The surface of the DUF3253 domain-containing protein covered by the starting nanobody consisted mainly of two helical segments, rich in leucine and small side chains, and their neighbouring loops. CDR2 and CDR3 of the nanobody made the main initial contacts.

Target sequence: MDELNGQVEATETAADAGAEKKLNSYEAAILLMVAKTEGGKSITPADVAMSLSENWRPVLHHVRAAARRLAEQGLIEILRHGKPVEPAAMKGVIRLRLKQSS

Starting nanobody sequence: QVQLQESGGGLVQAGGSLRLSCAASGSISSIYEMGWYRQAPGKEREQVAGISVLNRTHYADSVKGRFTISRDNDTVYLQMNSLKPEDTAVYYCAATVVRLTRGVTLVTYWGQGTQVTVSS

Residues are numbered sequentially along each chain, not by an antibody numbering scheme. All structures and binding outcomes described here were computed, not measured. Each trial made one or more replacements in the running best and was compared with it.

## Trial 1: Y32I

Y32I, in CDR1, gave a predicted gain in binding. The tyrosine had only grazed target L32, whereas isoleucine lay against target S25, A28 and A29, and the nanobody shifted its position. These small residues leave an open patch on the helix, which a compact aliphatic side chain probably fitted better than a long phenolic one. The replacement was carried forward.

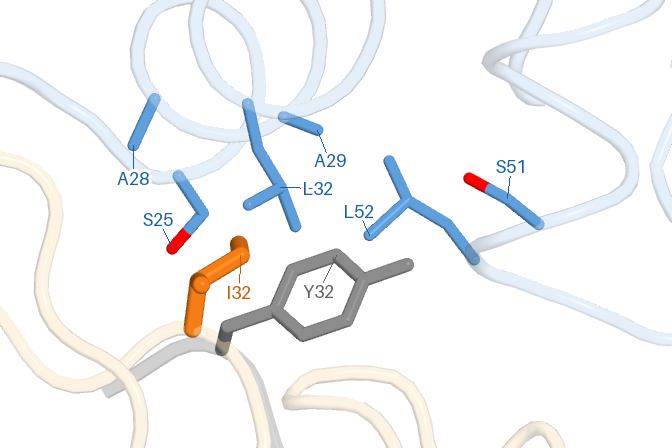
Y32I is shown with target S25, A28, A29 and L32, with the old side chain in gray, the new one in orange and target residues in blue. In every panel, a dashed line is a polar contact in that particular model; the description keeps to bonds found in a majority of the models.

## Trial 2: S52T

With S52T, in CDR2, computed binding stayed about level. Both serine and threonine touched target L52 and hydrogen-bonded to its backbone, as their shared hydroxyl allows. The nanobody moved, and gains elsewhere, including a hydrogen bond from binder S30 to the backbone of target L23, came with the loss of binder V98's contacts with target L23 and L31. The running best was unchanged.

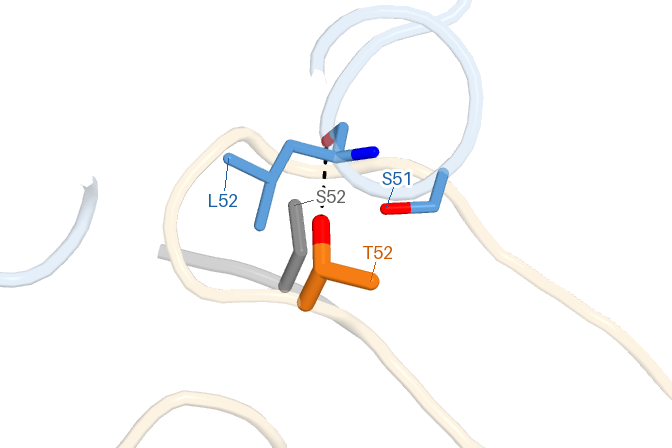
S52T is shown beside target S51 and L52.

## Trial 3: V53F

The CDR2 replacement V53F was predicted to boost binding. Valine had scarcely reached target S25 and L52, while phenylalanine rested against both and against Y26. In the adjusted complex, binder L54 also reached target V59, although binder V98 lost target L23. The larger ring plausibly covered a nonpolar area between the two helices that valine had left exposed. F53 joined the running best.

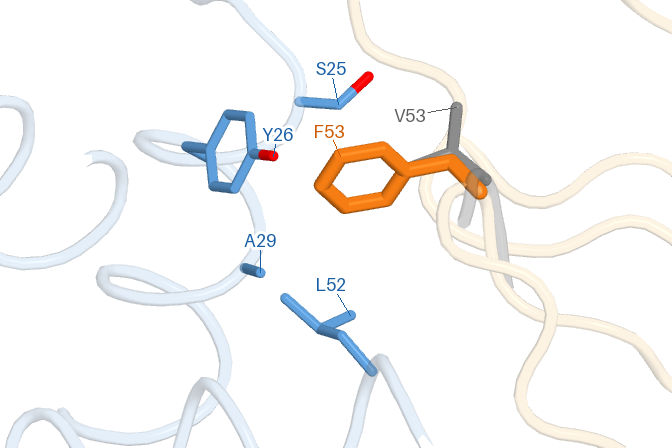
V53F is shown with target S25, Y26, A29 and L52.

## Trial 4: F53L

F53L came out far behind in the prediction. Leucine kept the contacts with target S25 and L52 but did not reach Y26, and binder R56 lost contact with target S51. Since neither valine nor leucine engaged Y26, hydrophobicity alone appeared insufficient here, and the reach or flat face of the aromatic ring probably mattered. Phenylalanine was retained.

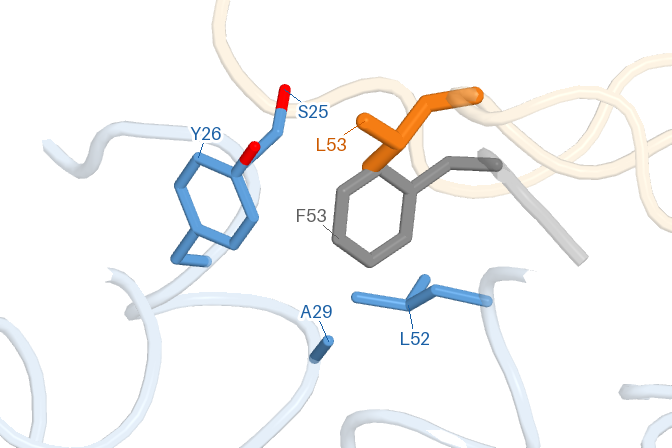
F53L is shown among target S25, Y26, A29 and L52.

## Trial 5: L100T

Computed binding went down with L100T, in CDR3. Leucine had formed a backbone-to-backbone hydrogen bond with target K21 and nestled against K21, L23 and L75. Threonine hydrogen-bonded to the K21 backbone but, with the nanobody displaced, lay only against L23. In this setting, reduced nonpolar contact may have outweighed what the smaller, polar residue offered. The replacement was discarded.

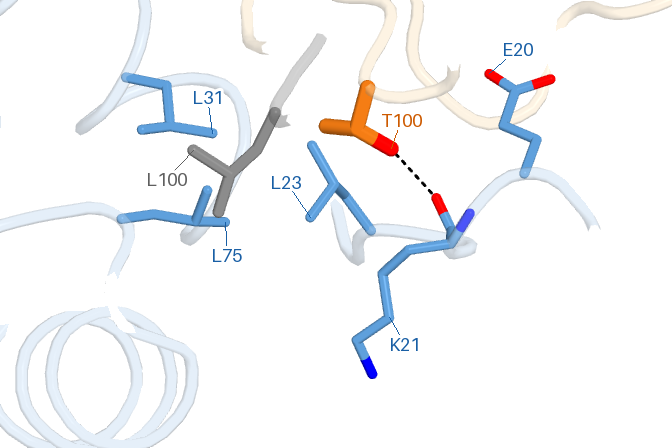
L100T is shown with target E20, K21, L23, L31 and L75.

## Trial 6: S52T

S52T, now made in a design containing F53, had a positive predicted effect. Threonine again preserved the contact with target L52 and the hydrogen bond to its backbone, and the nanobody settled a little differently. The contacts did not explain the gain. Given the neutral result in trial 2, the value of the added methyl group may have depended on the neighbouring phenylalanine. T52 was kept.

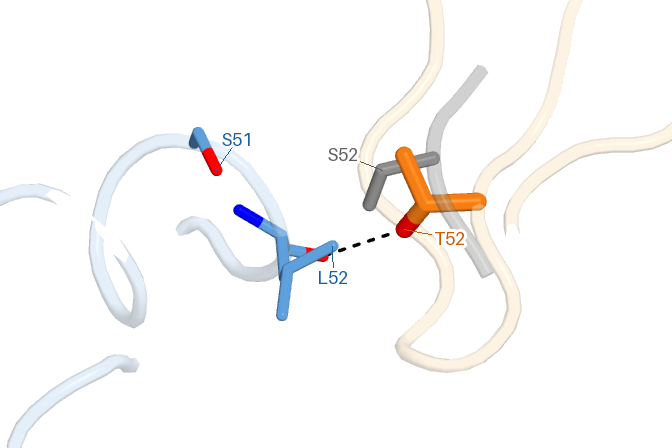
S52T is shown next to target S51 and L52.

## Trial 7: R56K/L100V

R56K/L100V, which altered CDR2 and CDR3 together, came out ahead in the prediction. R56 had lain along target S51, L52 and S53, with a backbone-to-backbone hydrogen bond to L52. Lysine instead hydrogen-bonded to the backbone of target M50 and ran along L52, S53 and E54, an acidic neighbour that suits a positive side chain.

V100 preserved leucine's backbone hydrogen bond with target K21 and its contacts with K21 and L75. As the nanobody moved, binder T101 met target D16 and binder W110 met target Q7. This trial could not separate the contributions of the two replacements, and both were carried forward.

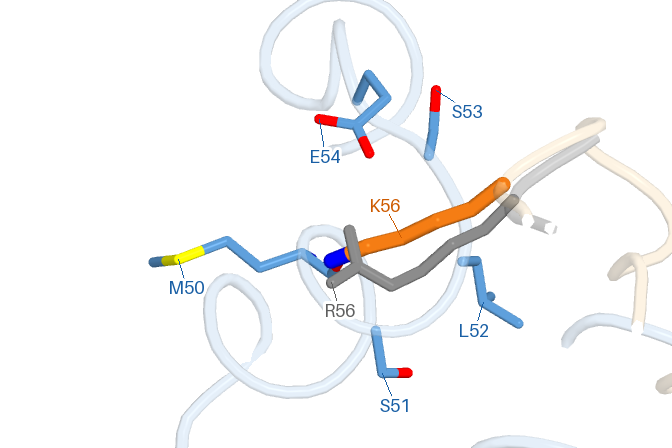
R56K is shown along target M50, S51, L52, S53 and E54.

## Trial 8: K56N

K56N led to a predicted loss. Asparagine hydrogen-bonded to the backbones of target M50, S51 and L52 and touched L52 and S53, but no longer reached E54. Elsewhere, binder S29 gained a hydrogen bond to the backbone of target L23, while binder R99 lost its salt bridge with target E12 and binder T101 lost target D16. The extra hydrogen bonds apparently did not compensate for these losses or for lysine's length and charge. K56 remained.

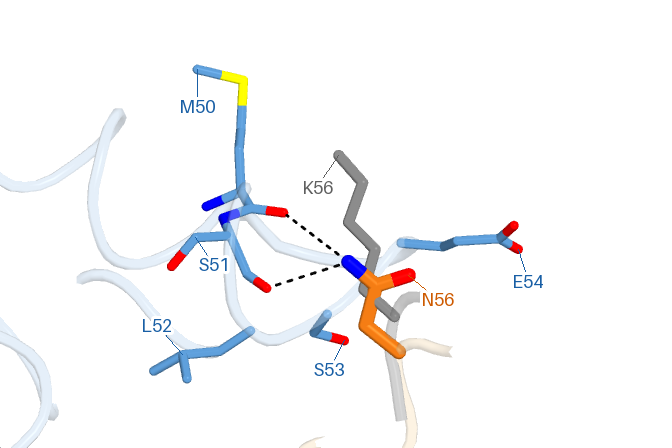
K56N is shown with the target stretch from M50 to E54.

## Trial 9: L106P

Computed binding went up with L106P, in CDR3. Leucine and proline both rested on target L32, so the contacts offered no clear explanation, although the nanobody changed its placement. Proline restricts the backbone and may have held the loop in a favorable shape while still presenting a nonpolar surface. P106 entered the running best.

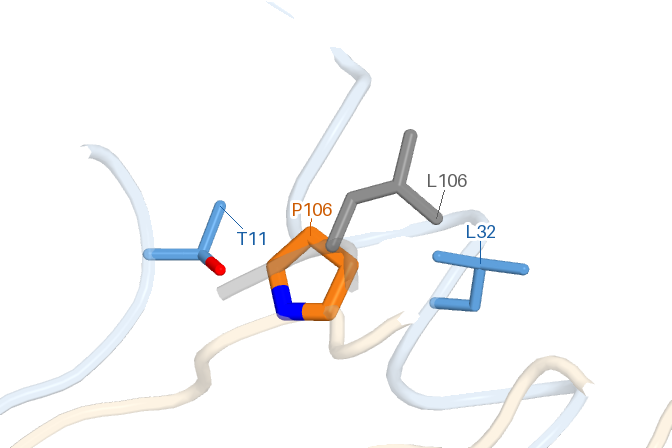
L106P is shown with target T11 and L32.

## Trial 10: S29R

The predicted effect of S29R, in CDR1, was negligible. The serine backbone had hydrogen-bonded to target S25. Arginine kept this bond and added one between the two backbones as the nanobody shifted. Because these interactions used the binder's main chain, the long, charged side chain probably contributed little. Serine was retained.

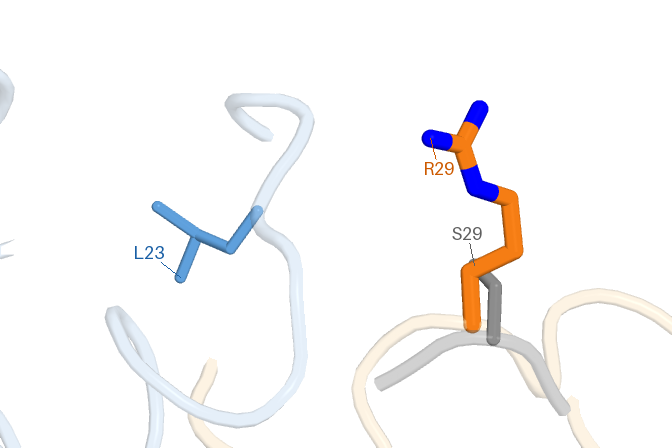
S29R is shown near target L23.

## Trial 11: I32V

I32V came out roughly even in the prediction. Valine touched target A28, A29 and L32, just as isoleucine did in the running best. With some repositioning, binder T96 reached target L32, and binder V104 exchanged target A35 for L98. Either branched aliphatic residue seemed adequate for this part of the helix, and I32 stayed.

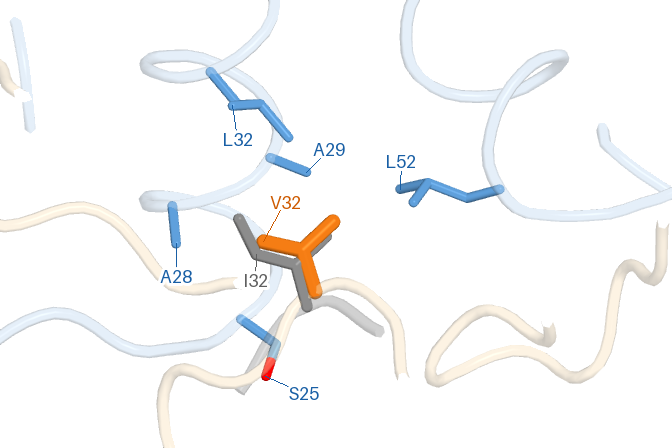
I32V is shown against target S25, A28, A29, L32 and L52.

## Trial 12: T105E

T105E, in CDR3, produced no appreciable predicted gain or loss. Neither threonine nor glutamate made a lasting contact with the target, which probably explained why the added charge was tolerated. Binder V100 lost its backbone hydrogen bond with target K21 and its contact with L75, without evident cost. The replacement was not adopted.

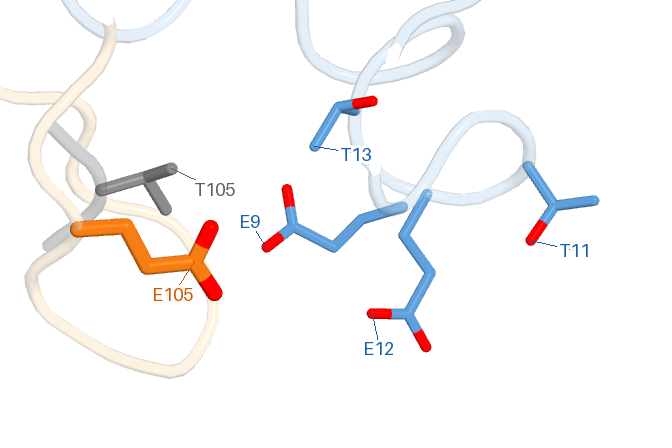
T105E is shown with target E9, T11, E12 and T13.

## Trial 13: I32Y/V100T

I32Y/V100T, spanning CDR1 and CDR3, was predicted to diminish binding sharply. Tyrosine kept isoleucine's contacts with target A29 and L32 but traded A28 for L52. T100 lost valine's backbone hydrogen bond with target K21 and its contact with L75, only brushing K21, L23 and L31. Binder K56 also lost target E54. The result agreed with the disadvantage of tyrosine in trial 1, but could not by itself assign the loss to either replacement. Both were dropped.

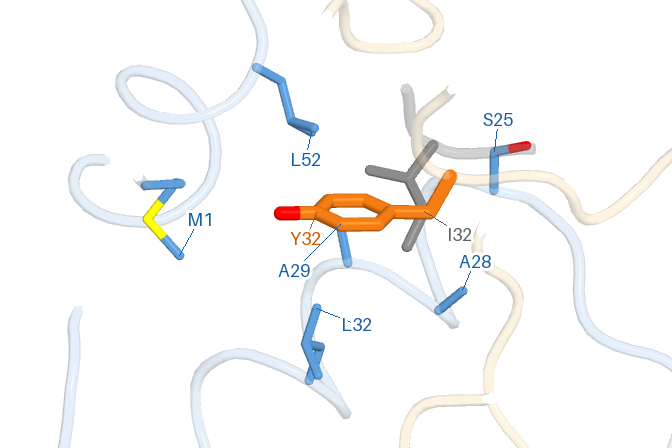
I32Y is shown with target M1, S25, A28, A29, L32 and L52.

## Trial 14: V107L

Computed binding hardly moved with V107L, in CDR3. Valine had no persistent target contact, and leucine only skimmed target E12. A longer hydrophobic side chain presumably had little to bury against this charged loop residue. The running best kept valine.

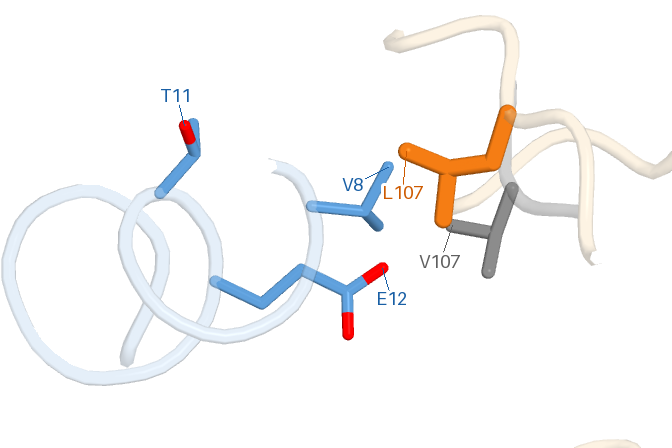
V107L is shown near target V8, T11 and E12.

## Trial 15: V98F/P106Q

The predicted effect of V98F/P106Q, both in CDR3, was negative. F98 extended valine's contacts with target A28 and L32 to include L31 and A35. Q106 still touched target L32 and added a backbone-to-backbone hydrogen bond with T11. The nanobody shifted, with binder R102 reaching target D16 and binder V104 losing A35. Crowding by the ring or the loss of proline's rigidity could have offset the new contacts, but neither replacement was tested alone. The pair was discarded.

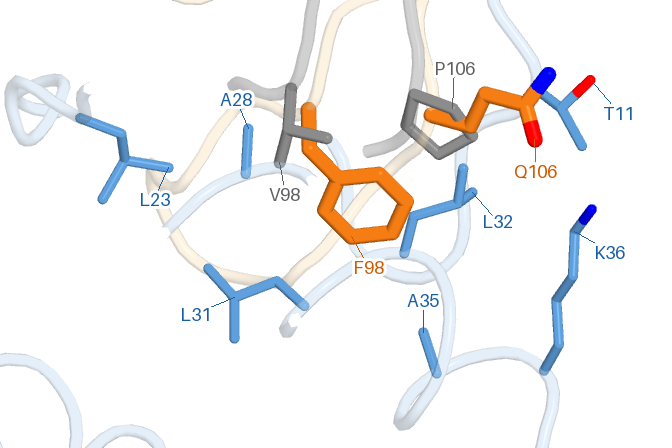
V98F/P106Q is shown with target T11, L23, A28, L31, L32, A35 and K36.

## Trial 16: V100T

V100T on its own left computed binding essentially unchanged, and valine stayed. Threonine gave up valine's nonpolar contacts with target K21 and L75, but lay against E20 and hydrogen-bonded to both E20 and the K21 backbone. Binder R102 gained a salt bridge with target D16, while binder R99 lost one with E20.

Such polar compensation may explain the difference from trial 5, where threonine did not engage E20. The result also pointed to I32Y, alone or through the combination, as the source of the large predicted loss in trial 13.

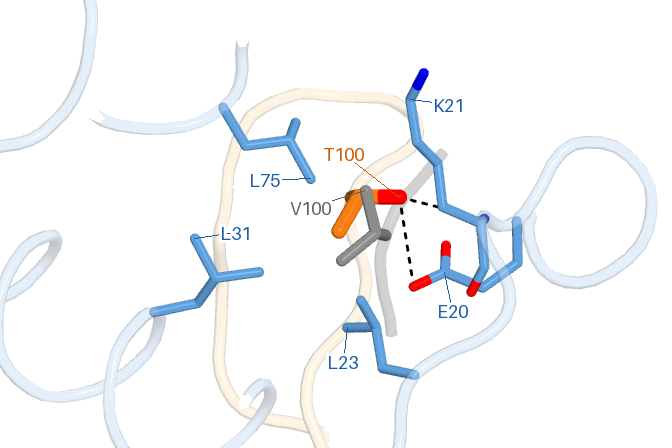
V100T is shown among target E20, K21, L23, L31 and L75.

## Trial 17: V100L

V100L finished about level with the running best in the prediction and was not kept. Leucine lay against target L23 and L31 instead of K21 and L75, without valine's backbone hydrogen bond. The nanobody moved, and binder R99 lost its salt bridge with target E20. Position 100 thus seemed to accommodate several arrangements. This suggested that R56K had mattered more than L100V in trial 7, although the designs compared there lacked P106.

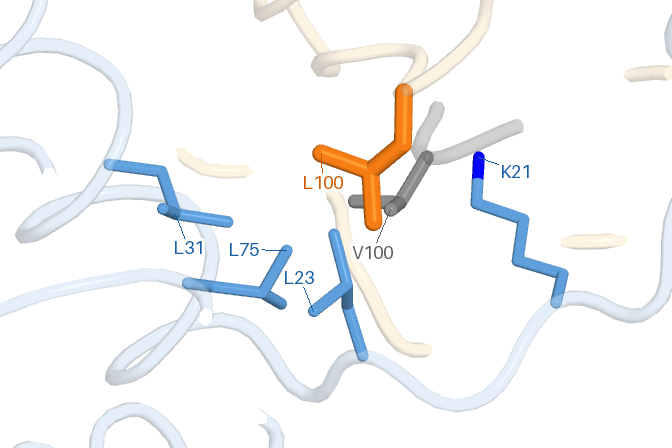
V100L is shown with target K21, L23, L31 and L75.

## Final design

The best design overall was the one obtained in trial 9, carrying Y32I/S52T/V53F/R56K/L100V/L106P. It came out far ahead of the starting nanobody in the prediction, and its interface was modelled with confidence.

Final nanobody sequence: QVQLQESGGGLVQAGGSLRLSCAASGSISSIIEMGWYRQAPGKEREQVAGITFLNKTHYADSVKGRFTISRDNDTVYLQMNSLKPEDTAVYYCAATVVRVTRGVTPVTYWGQGTQVTVSS

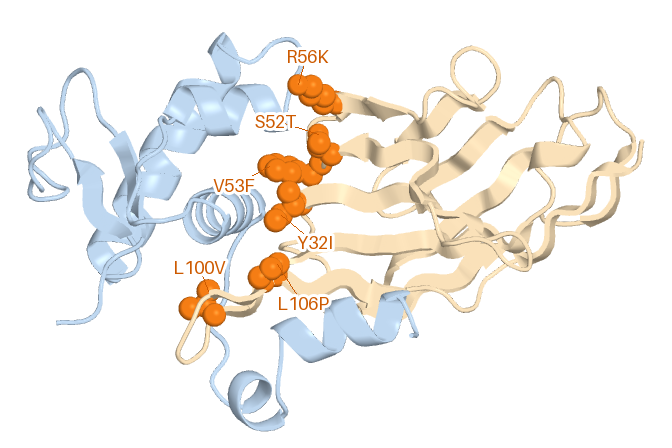
The whole final complex is shown with the target in pale blue, the binder in pale orange and the side chains that differ from the start as orange spheres.

## What the predictions favored

On the target helix bearing A28, A29 and L32, the predictions favored compact nonpolar side chains: isoleucine or valine at binder position 32, accompanied by binder V98, V104 and P106. Around target Y26 and L52, they favored an aromatic ring at binder position 53, flanked by T52, with its hydrogen bond to the target backbone, and the hydrophobic L54. At binder position 56, the long, positive lysine suited the stretch from target M50 to E54.

Binder R99 paired with target E12 and E20 in the final model but was never replaced. Binder position 100 accepted valine, leucine or, depending on context, threonine, and the replacements at 29, 105 and 107 made little difference.

The predictions argued against tyrosine at binder position 32, a smaller aliphatic residue at 53, asparagine at 56 and the V98F/P106Q combination. Additional contacts or hydrogen bonds did not reliably raise computed binding, which appeared to depend more on matching each side chain's size and shape to the target surface.